The starting design is an 85-residue minibinder that lays its first and fourth helices against the strands and an adjoining loop of its target, a Por secretion system C-terminal sorting domain-containing protein from Flavobacterium.

Target sequence: MMTSGTWSPFGDACEITAPGAGAKGLPTASDATASSSFKAAAYPNPFTAAFNIELTSSSQERVQFKVYDMLGKLIEEREVDVNDLVMEKVGAQYPAGVYNVIVSQDGIVKTLRVIKR

Starting sequence: SKESAWLAMFSILYNAAYPDITLEIDENMTREDFKKRLKDEEFLEKLGKSFSKYSKKDKERLLYRFSEYFDDEELTERFKKILFN

A model of the two together, with the target as the first chain:
Amino acid sequence: MMTSGTWSPFGDACEITAPGAGAKGLPTASDATASSSFKAAAYPNPFTAAFNIELTSSSQERVQFKVYDMLGKLIEEREVDVNDLVMEKVGAQYPAGVYNVIVSQDGIVKTLRVIKR
Amino acid sequence: SKESAWLAMFSILYNAAYPDITLEIDENMTREDFKKRLKDEEFLEKLGKSFSKYSKKDKERLLYRFSEYFDDEELTERFKKILFN
Repeated sequence: MMTSGTWSPFGDACEITAPGAGAKGLPTASDATASSSFKAAAYPNPFTAAFNIELTSSSQERVQFKVYDMLGKLIEEREVDVNDLVMEKVGAQYPAGVYNVIVSQDGIVKTLRVIKR
Repeated sequence: SKESAWLAMFSILYNAAYPDITLEIDENMTREDFKKRLKDEEFLEKLGKSFSKYSKKDKERLLYRFSEYFDDEELTERFKKILFN
């Protein structure tokens, strides 16, 4: 389990924990896969007021995120310095519903599902 | 960019078909991987069931975004048949 815990506990999430599970390595043998340090999560989720994006990354490049509704409409996009991301409140004026957030930095992309109530 | 848009669309469709499973989509996922998924009869059946309760107007909006983001007429026609069968 363990290494795929980058998805927030959205209640409906199944985590994909598929580091090279077929390897015979001892618990520490897979250090070569530690390069996957990019993790993103949205909190709170569900949210009623707004949510923030928490990012764990070794990159200092700017972070872009885009929010799409369930019908694929682009609702919002922002590009911020990585150090400013913690201050970005998102979704305050969104209607109740499900949203998909695409977070990208330095060519790495993750998707988040957030629910507004 | 269009890369983010089609990834968002794929995520929307996958979550609709498998609401209890979170798919991690990363930069290694290709359009060919997505096209293969849209040929999977089980996936298509789940999509049809998930969107059957959506209004015709919402299905039209979803289809429009799909066509805009993928820019692939054959794929779009396949998706249209699933939505409006």

Every structure and outcome here comes from prediction rather than measurement. In and just before helix 1, binder S4, A5, L7 and A8 cover target Y68, I102 and V109, while S11 hydrogen-bonds to target N100 and I12 rests on target M70. Binder Y54 and helix 4 gather around target L71, G72 and K73, with binder Y69 also reaching target Y68.

The first mutant, A8E with N15D, is predicted to bind far worse than the starting design. Binder A8 sits against target Y68 and I102, whereas N15 only grazes target R113. The mutant has no reliable pose. Crowding a carboxylate against a hydrophobic patch is a plausible cause, though the swaps are not separated.

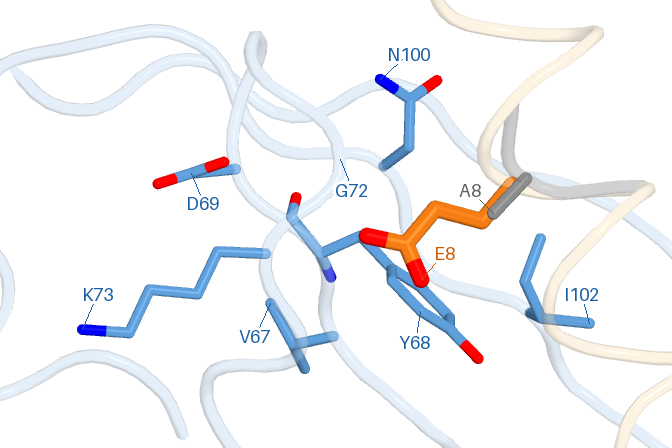
A8E laid onto the earlier pose near target Y68, N100 and I102, with the old side chain gray, the new one orange and target residues blue. In every panel, a dashed line is a polar contact in that particular model; the text goes by what most predictions agree on, which may be fewer bonds.

Applied to the starting design, R65N with N85Q is predicted to favor binding, and this mutant becomes the current lead. In helix 4, the arginine lies along target G72 and K73. In a shifted pose, the shorter asparagine keeps the G72 contact and hydrogen-bonds to the backbone of target L71. Removing a positive charge beside a lysine may also help. Binder position 85 makes no lasting contact in either form.

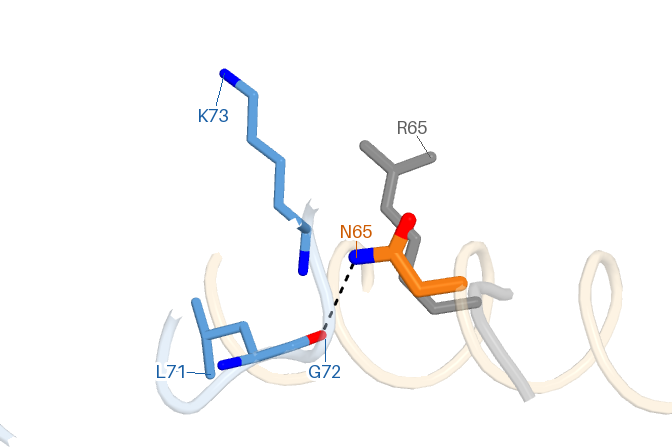
R65N beside target L71, G72 and K73.

S11A with N65R is expected to leave the complex about as stable, so the lead stands. Alanine gives up the helix 1 hydrogen bond to target N100, and the restored arginine returns to target G72 and K73. The contacts do not explain why losing these hydrogen bonds costs so little, which cautions against crediting the previous gain to N65 alone.

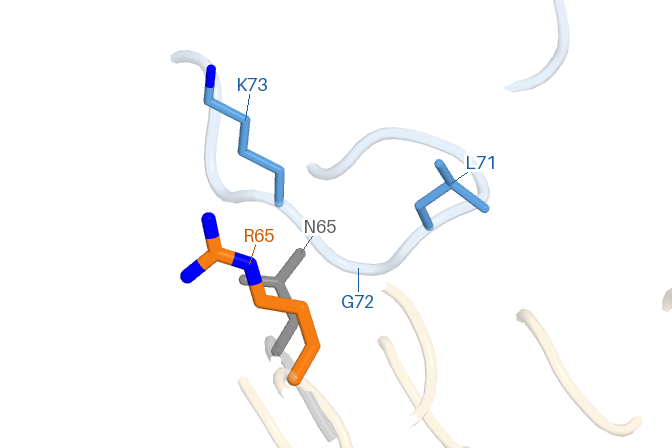
N65R beside target L71, G72 and K73.

Compared with the current lead, the binder carrying S4E and L62V shows a loss of predicted affinity. Just before helix 1, E4 forms a salt bridge with target K66 and a hydrogen bond to target S104, while V62 in helix 4 still touches target L71. However, the pose moves and binder A5 leaves target Y68. The new polar contacts may not repay that loss and the smaller side chain at 62.

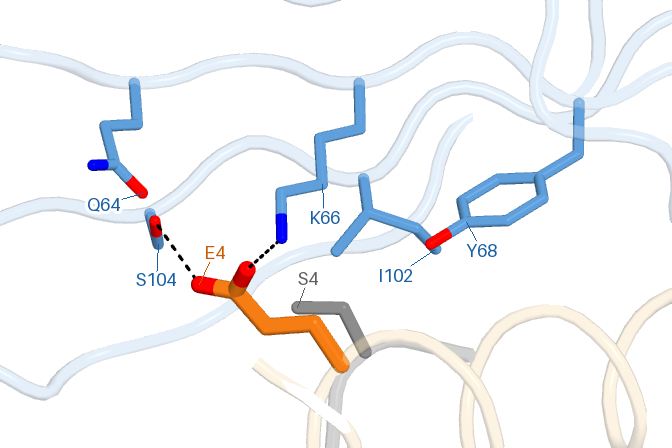
S4E among target K66, Y68, I102 and S104.

The F51Y mutant is modelled to bind about as well as the lead and is not kept. In helix 3, phenylalanine has no persistent contact, whereas tyrosine touches target M70 and hydrogen-bonds to its backbone. As the binder shifts, its I12 gains target Y68 and its E24 gains target K110, but its A5 loses Y68, so the changes may cancel.

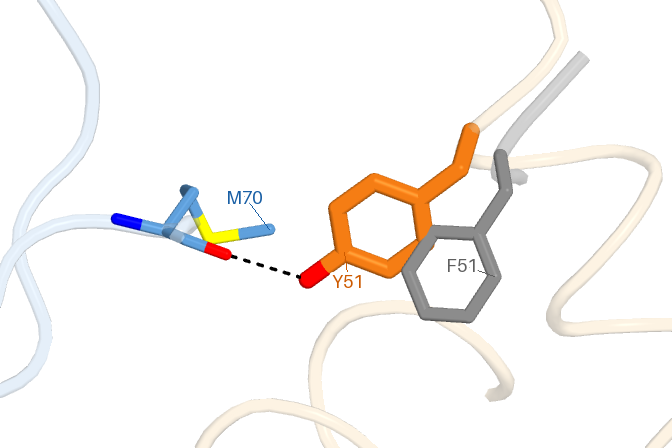
F51Y near target M70, with the old binder laid onto the new pose.

Pairing S4F with F51Y favors binding in the prediction, and both swaps enter the lead. F4 leaves the serine's place by target K66 and I102 for target V109, a suitable nonpolar partner for its ring. Y51 again bonds to the target M70 backbone, and binder L7, I12 and N15 gain contacts with target V109, Y68 and N100, respectively. Since F51Y alone is neutral, S4F appears to make the difference, at least alongside the tyrosine.

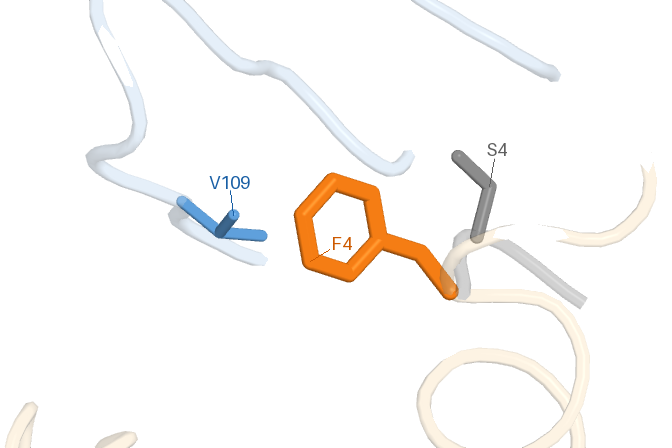
S4F near target V109, with the old binder laid onto the new pose.

S1Q with P19L is expected to weaken the complex greatly. In the lead, these loop residues bond through their backbones, S1 to target K66 and P19 to target R113. The mutant cannot be placed with confidence. Backbone bonds can in principle survive a swap, so the loss may reflect a change in loop shape, perhaps on removing the rigid proline.

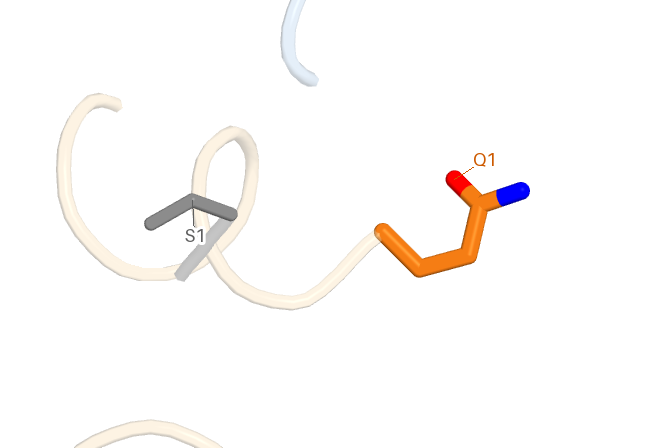
S1Q laid onto the earlier pose, with no target residue close enough to draw.

Relative to the lead, the binder carrying M9H and Y51V shows a large loss of computed affinity. M9 in helix 1 only brushes target G72, and valine has no hydroxyl to replace the bond from Y51 to target M70. Both swaps could also disturb packing between the binder's helices, but with no dependable pose the cause stays open.

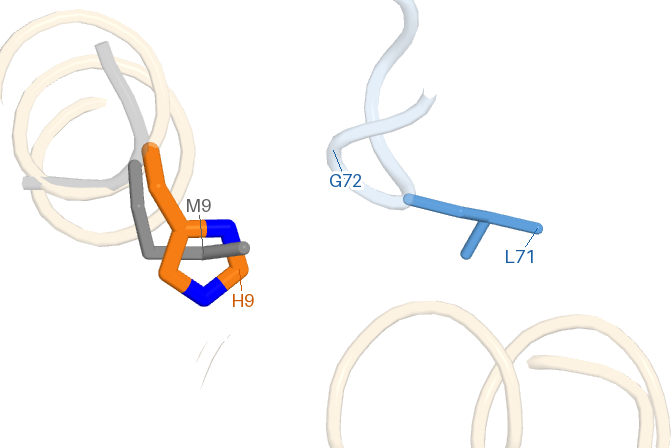
M9H laid onto the earlier pose near target L71 and G72.

The mutant with E27T and Y51M is predicted to bind worse. Loop position 27 stays at the fringe of target I108, while methionine at 51 loses the bond to target M70. Binder S11 and I12 also slip off target T111 and Y68, although F4 gains target I102. This suggests that the tyrosine helps hold the current pose, even though introducing it alone brought no gain.

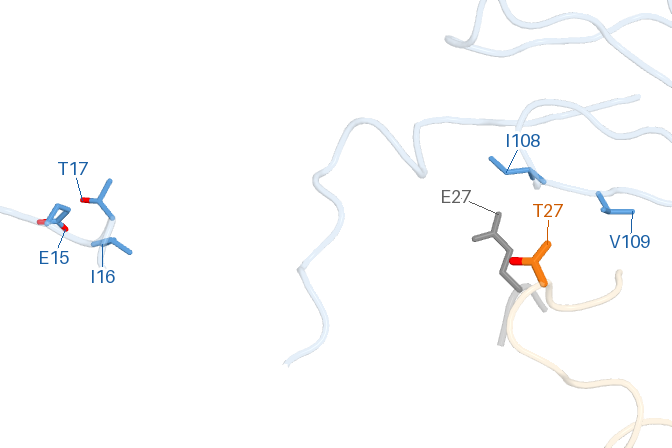
E27T near target I108, V109 and E15 to T17.

Applied to the current lead, Y14M with I21E improves predicted binding, and both are carried forward. Position 14 in helix 1 has no stable target contact before or after. In the following loop, E21 gains a backbone hydrogen bond to target R113. With the shifted pose, binder N15 also bonds to R113, and binder I25 pairs backbone to backbone with target T111. The benefit seems to come from seating the loop along the target strand, and either swap could be responsible.

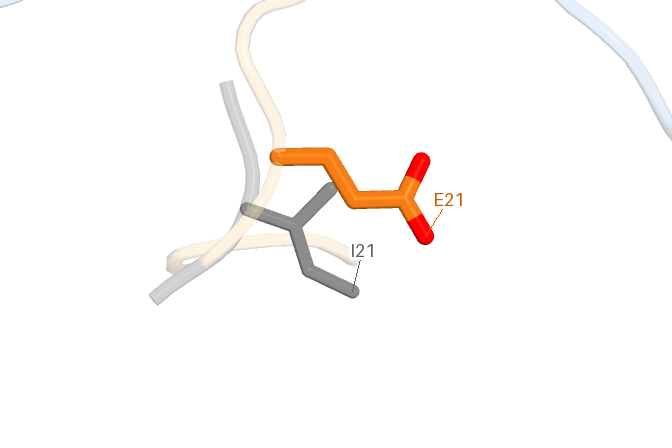
I21E, with no target residue close enough to draw.

I12T with Y69A is expected to weaken the complex. Binder I12 spans target Y68, M70 and N100, but the smaller, more polar threonine keeps only M70. In helix 4, alanine loses the tyrosine's packing on target Y68 and G72 and its bond to the G72 backbone. The loop's backbone pairing with target T111 and the new bonds to target R113 also go, suggesting that this packing steadies distant contacts.

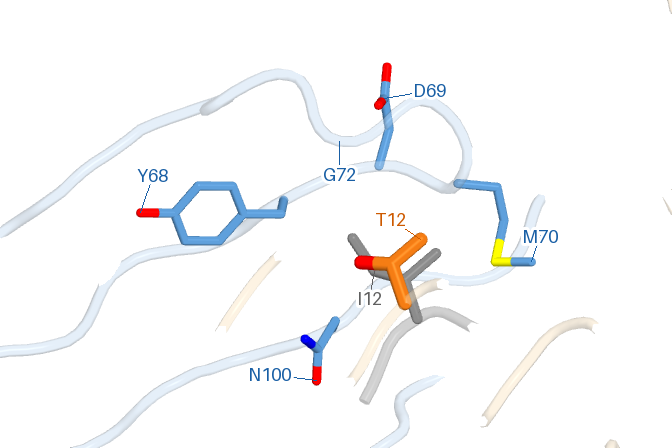
I12T among target Y68, M70, G72 and N100.

Against the same lead, the binder carrying E3D and I12T shows lower predicted affinity. Position 3, near the binder's N terminus, holds no steady contact either way. T12 again retains only target M70, and hydrogen bonds from binder N15 to target N100 and from binder I25 to target T111 disappear. As the swap shared with the previous mutant, I12T is the likely liability, though it is never tested alone.

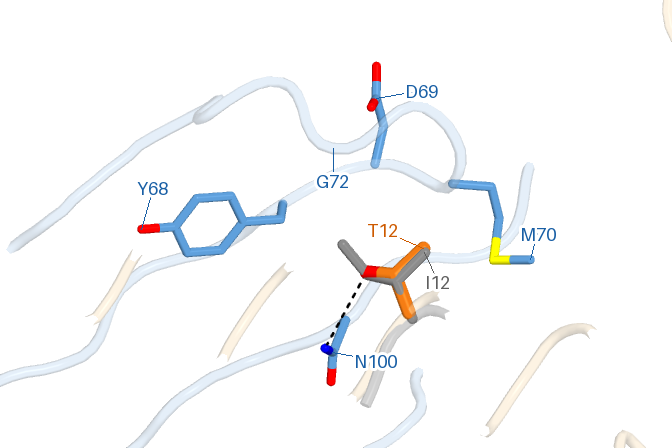
I12T beside target Y68, D69, M70 and N100.

The I25L mutant is computed to bind better and becomes the lead. Leucine preserves this loop position's packing and backbone bonds with target T111. Binder L7 and E24 now also rest on T111, while N15 loses its hydrogen bond to target R113. The gain belongs to this single swap, perhaps because moving the side-chain branch away from the backbone lets the neighbors fit more closely.

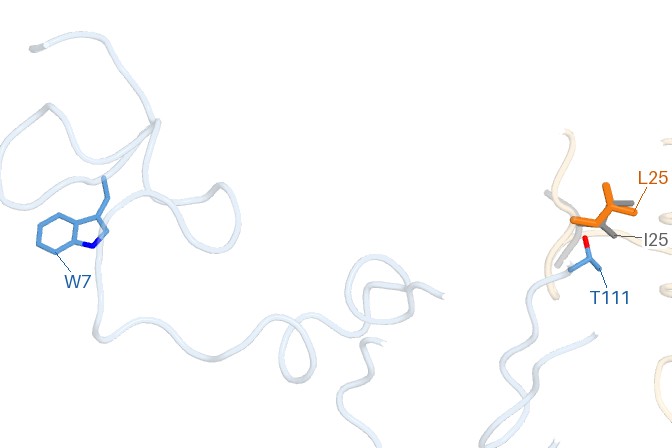
I25L near target W7 and T111.

Introduced into this lead, E24A with D58W strongly disfavors binding in the model. Loop residue E24 lies against target T111, and D58 in helix 4 against target L71. No trustworthy pose emerges for the mutant. Alanine may offer too little contact, or tryptophan may be too bulky beside the target loop.

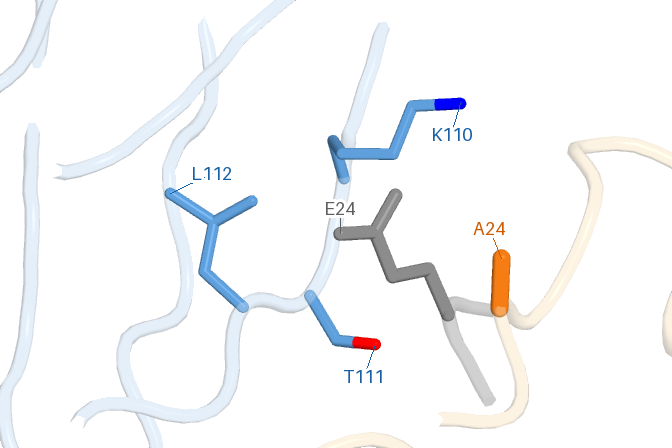
E24A laid onto the earlier pose near target K110, T111 and L112.

A8G with E27Y is expected to weaken the complex severely. Without the alanine methyl group, position 8 scarcely reaches target Y68 and I102, and glycine may also loosen helix 1. In the lead, E27 now rests on target I108 and bonds to the backbone of target V109, whereas tyrosine merely skims V109. Both sites lose contact, so neither swap can take the blame alone.

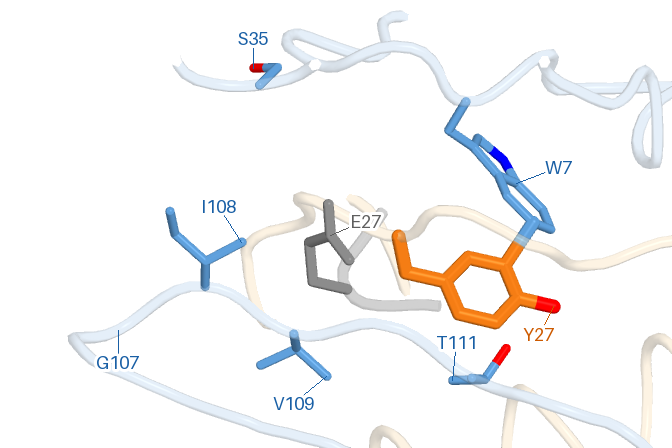
E27Y near target W7, I108, V109 and T111.

In comparison with the lead, the binder carrying A5G and L25E shows a large drop in predicted affinity. Position 5 remains marginal to target Y68, though glycine may fray the helix. E25 forms a salt bridge with target K110 and still bonds to the backbone of target T111, but the leucine's packing and backbone pairing there are lost. Binder I12, E24 and E27 also lose contacts. The salt bridge apparently cannot make up for these losses.

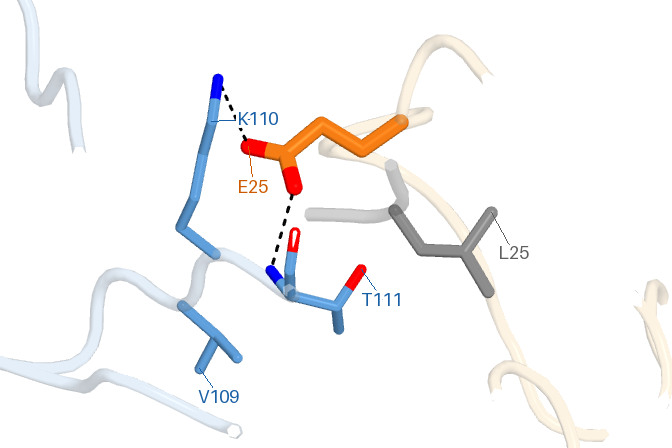
L25E beside target V109, K110 and T111.

The best design overall is therefore the lead established by I25L, which carries S4F, Y14M, I21E, I25L, F51Y, R65N and N85Q. It is predicted to bind far better than the starting design, with a confidently modelled interface.

Final sequence: SKEFAWLAMFSILMNAAYPDETLELDENMTREDFKKRLKDEEFLEKLGKSYSKYSKKDKERLLYNFSEYFDDEELTERFKKILFQ

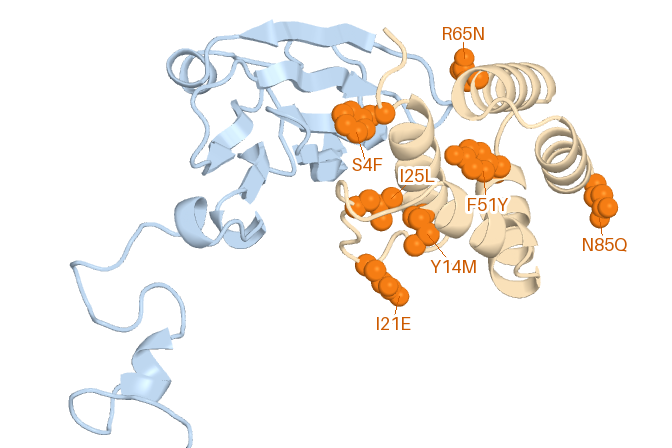
The whole final complex, with the target pale blue, the binder pale orange and side chains that differ from the start as orange spheres.

For this target, the predictions favor a nonpolar face on and just before helix 1. This means phenylalanine at 4 and leucine at 7 against target V109, a small alanine at 8 over target Y68 and I102, and isoleucine at 12 bridging target Y68 and M70. Polar S11 and N15 meet target N100, although the serine's bond may be dispensable. The exposed backbone of the target loop from M70 to G72 suits hydrogen-bonding side chains, here binder Y51, N65 and Y69, while binder Y54, D58 and L62 surround target L71. Along the target strand from V109 to R113, the predictions favor a binder loop held largely by backbone bonds, with proline at 19, leucine at 25 and glutamates at 21, 24 and 27.

The changes to avoid are inferred from paired swaps and are less certain. They include charge or glycine at binder position 8, smaller side chains at 12, 51 and 69, and a bulky ring at 58. Neither mutant that adds a salt bridge to a target lysine improves predicted binding, so preserving close packing and backbone pairing appears to matter more than matching charges.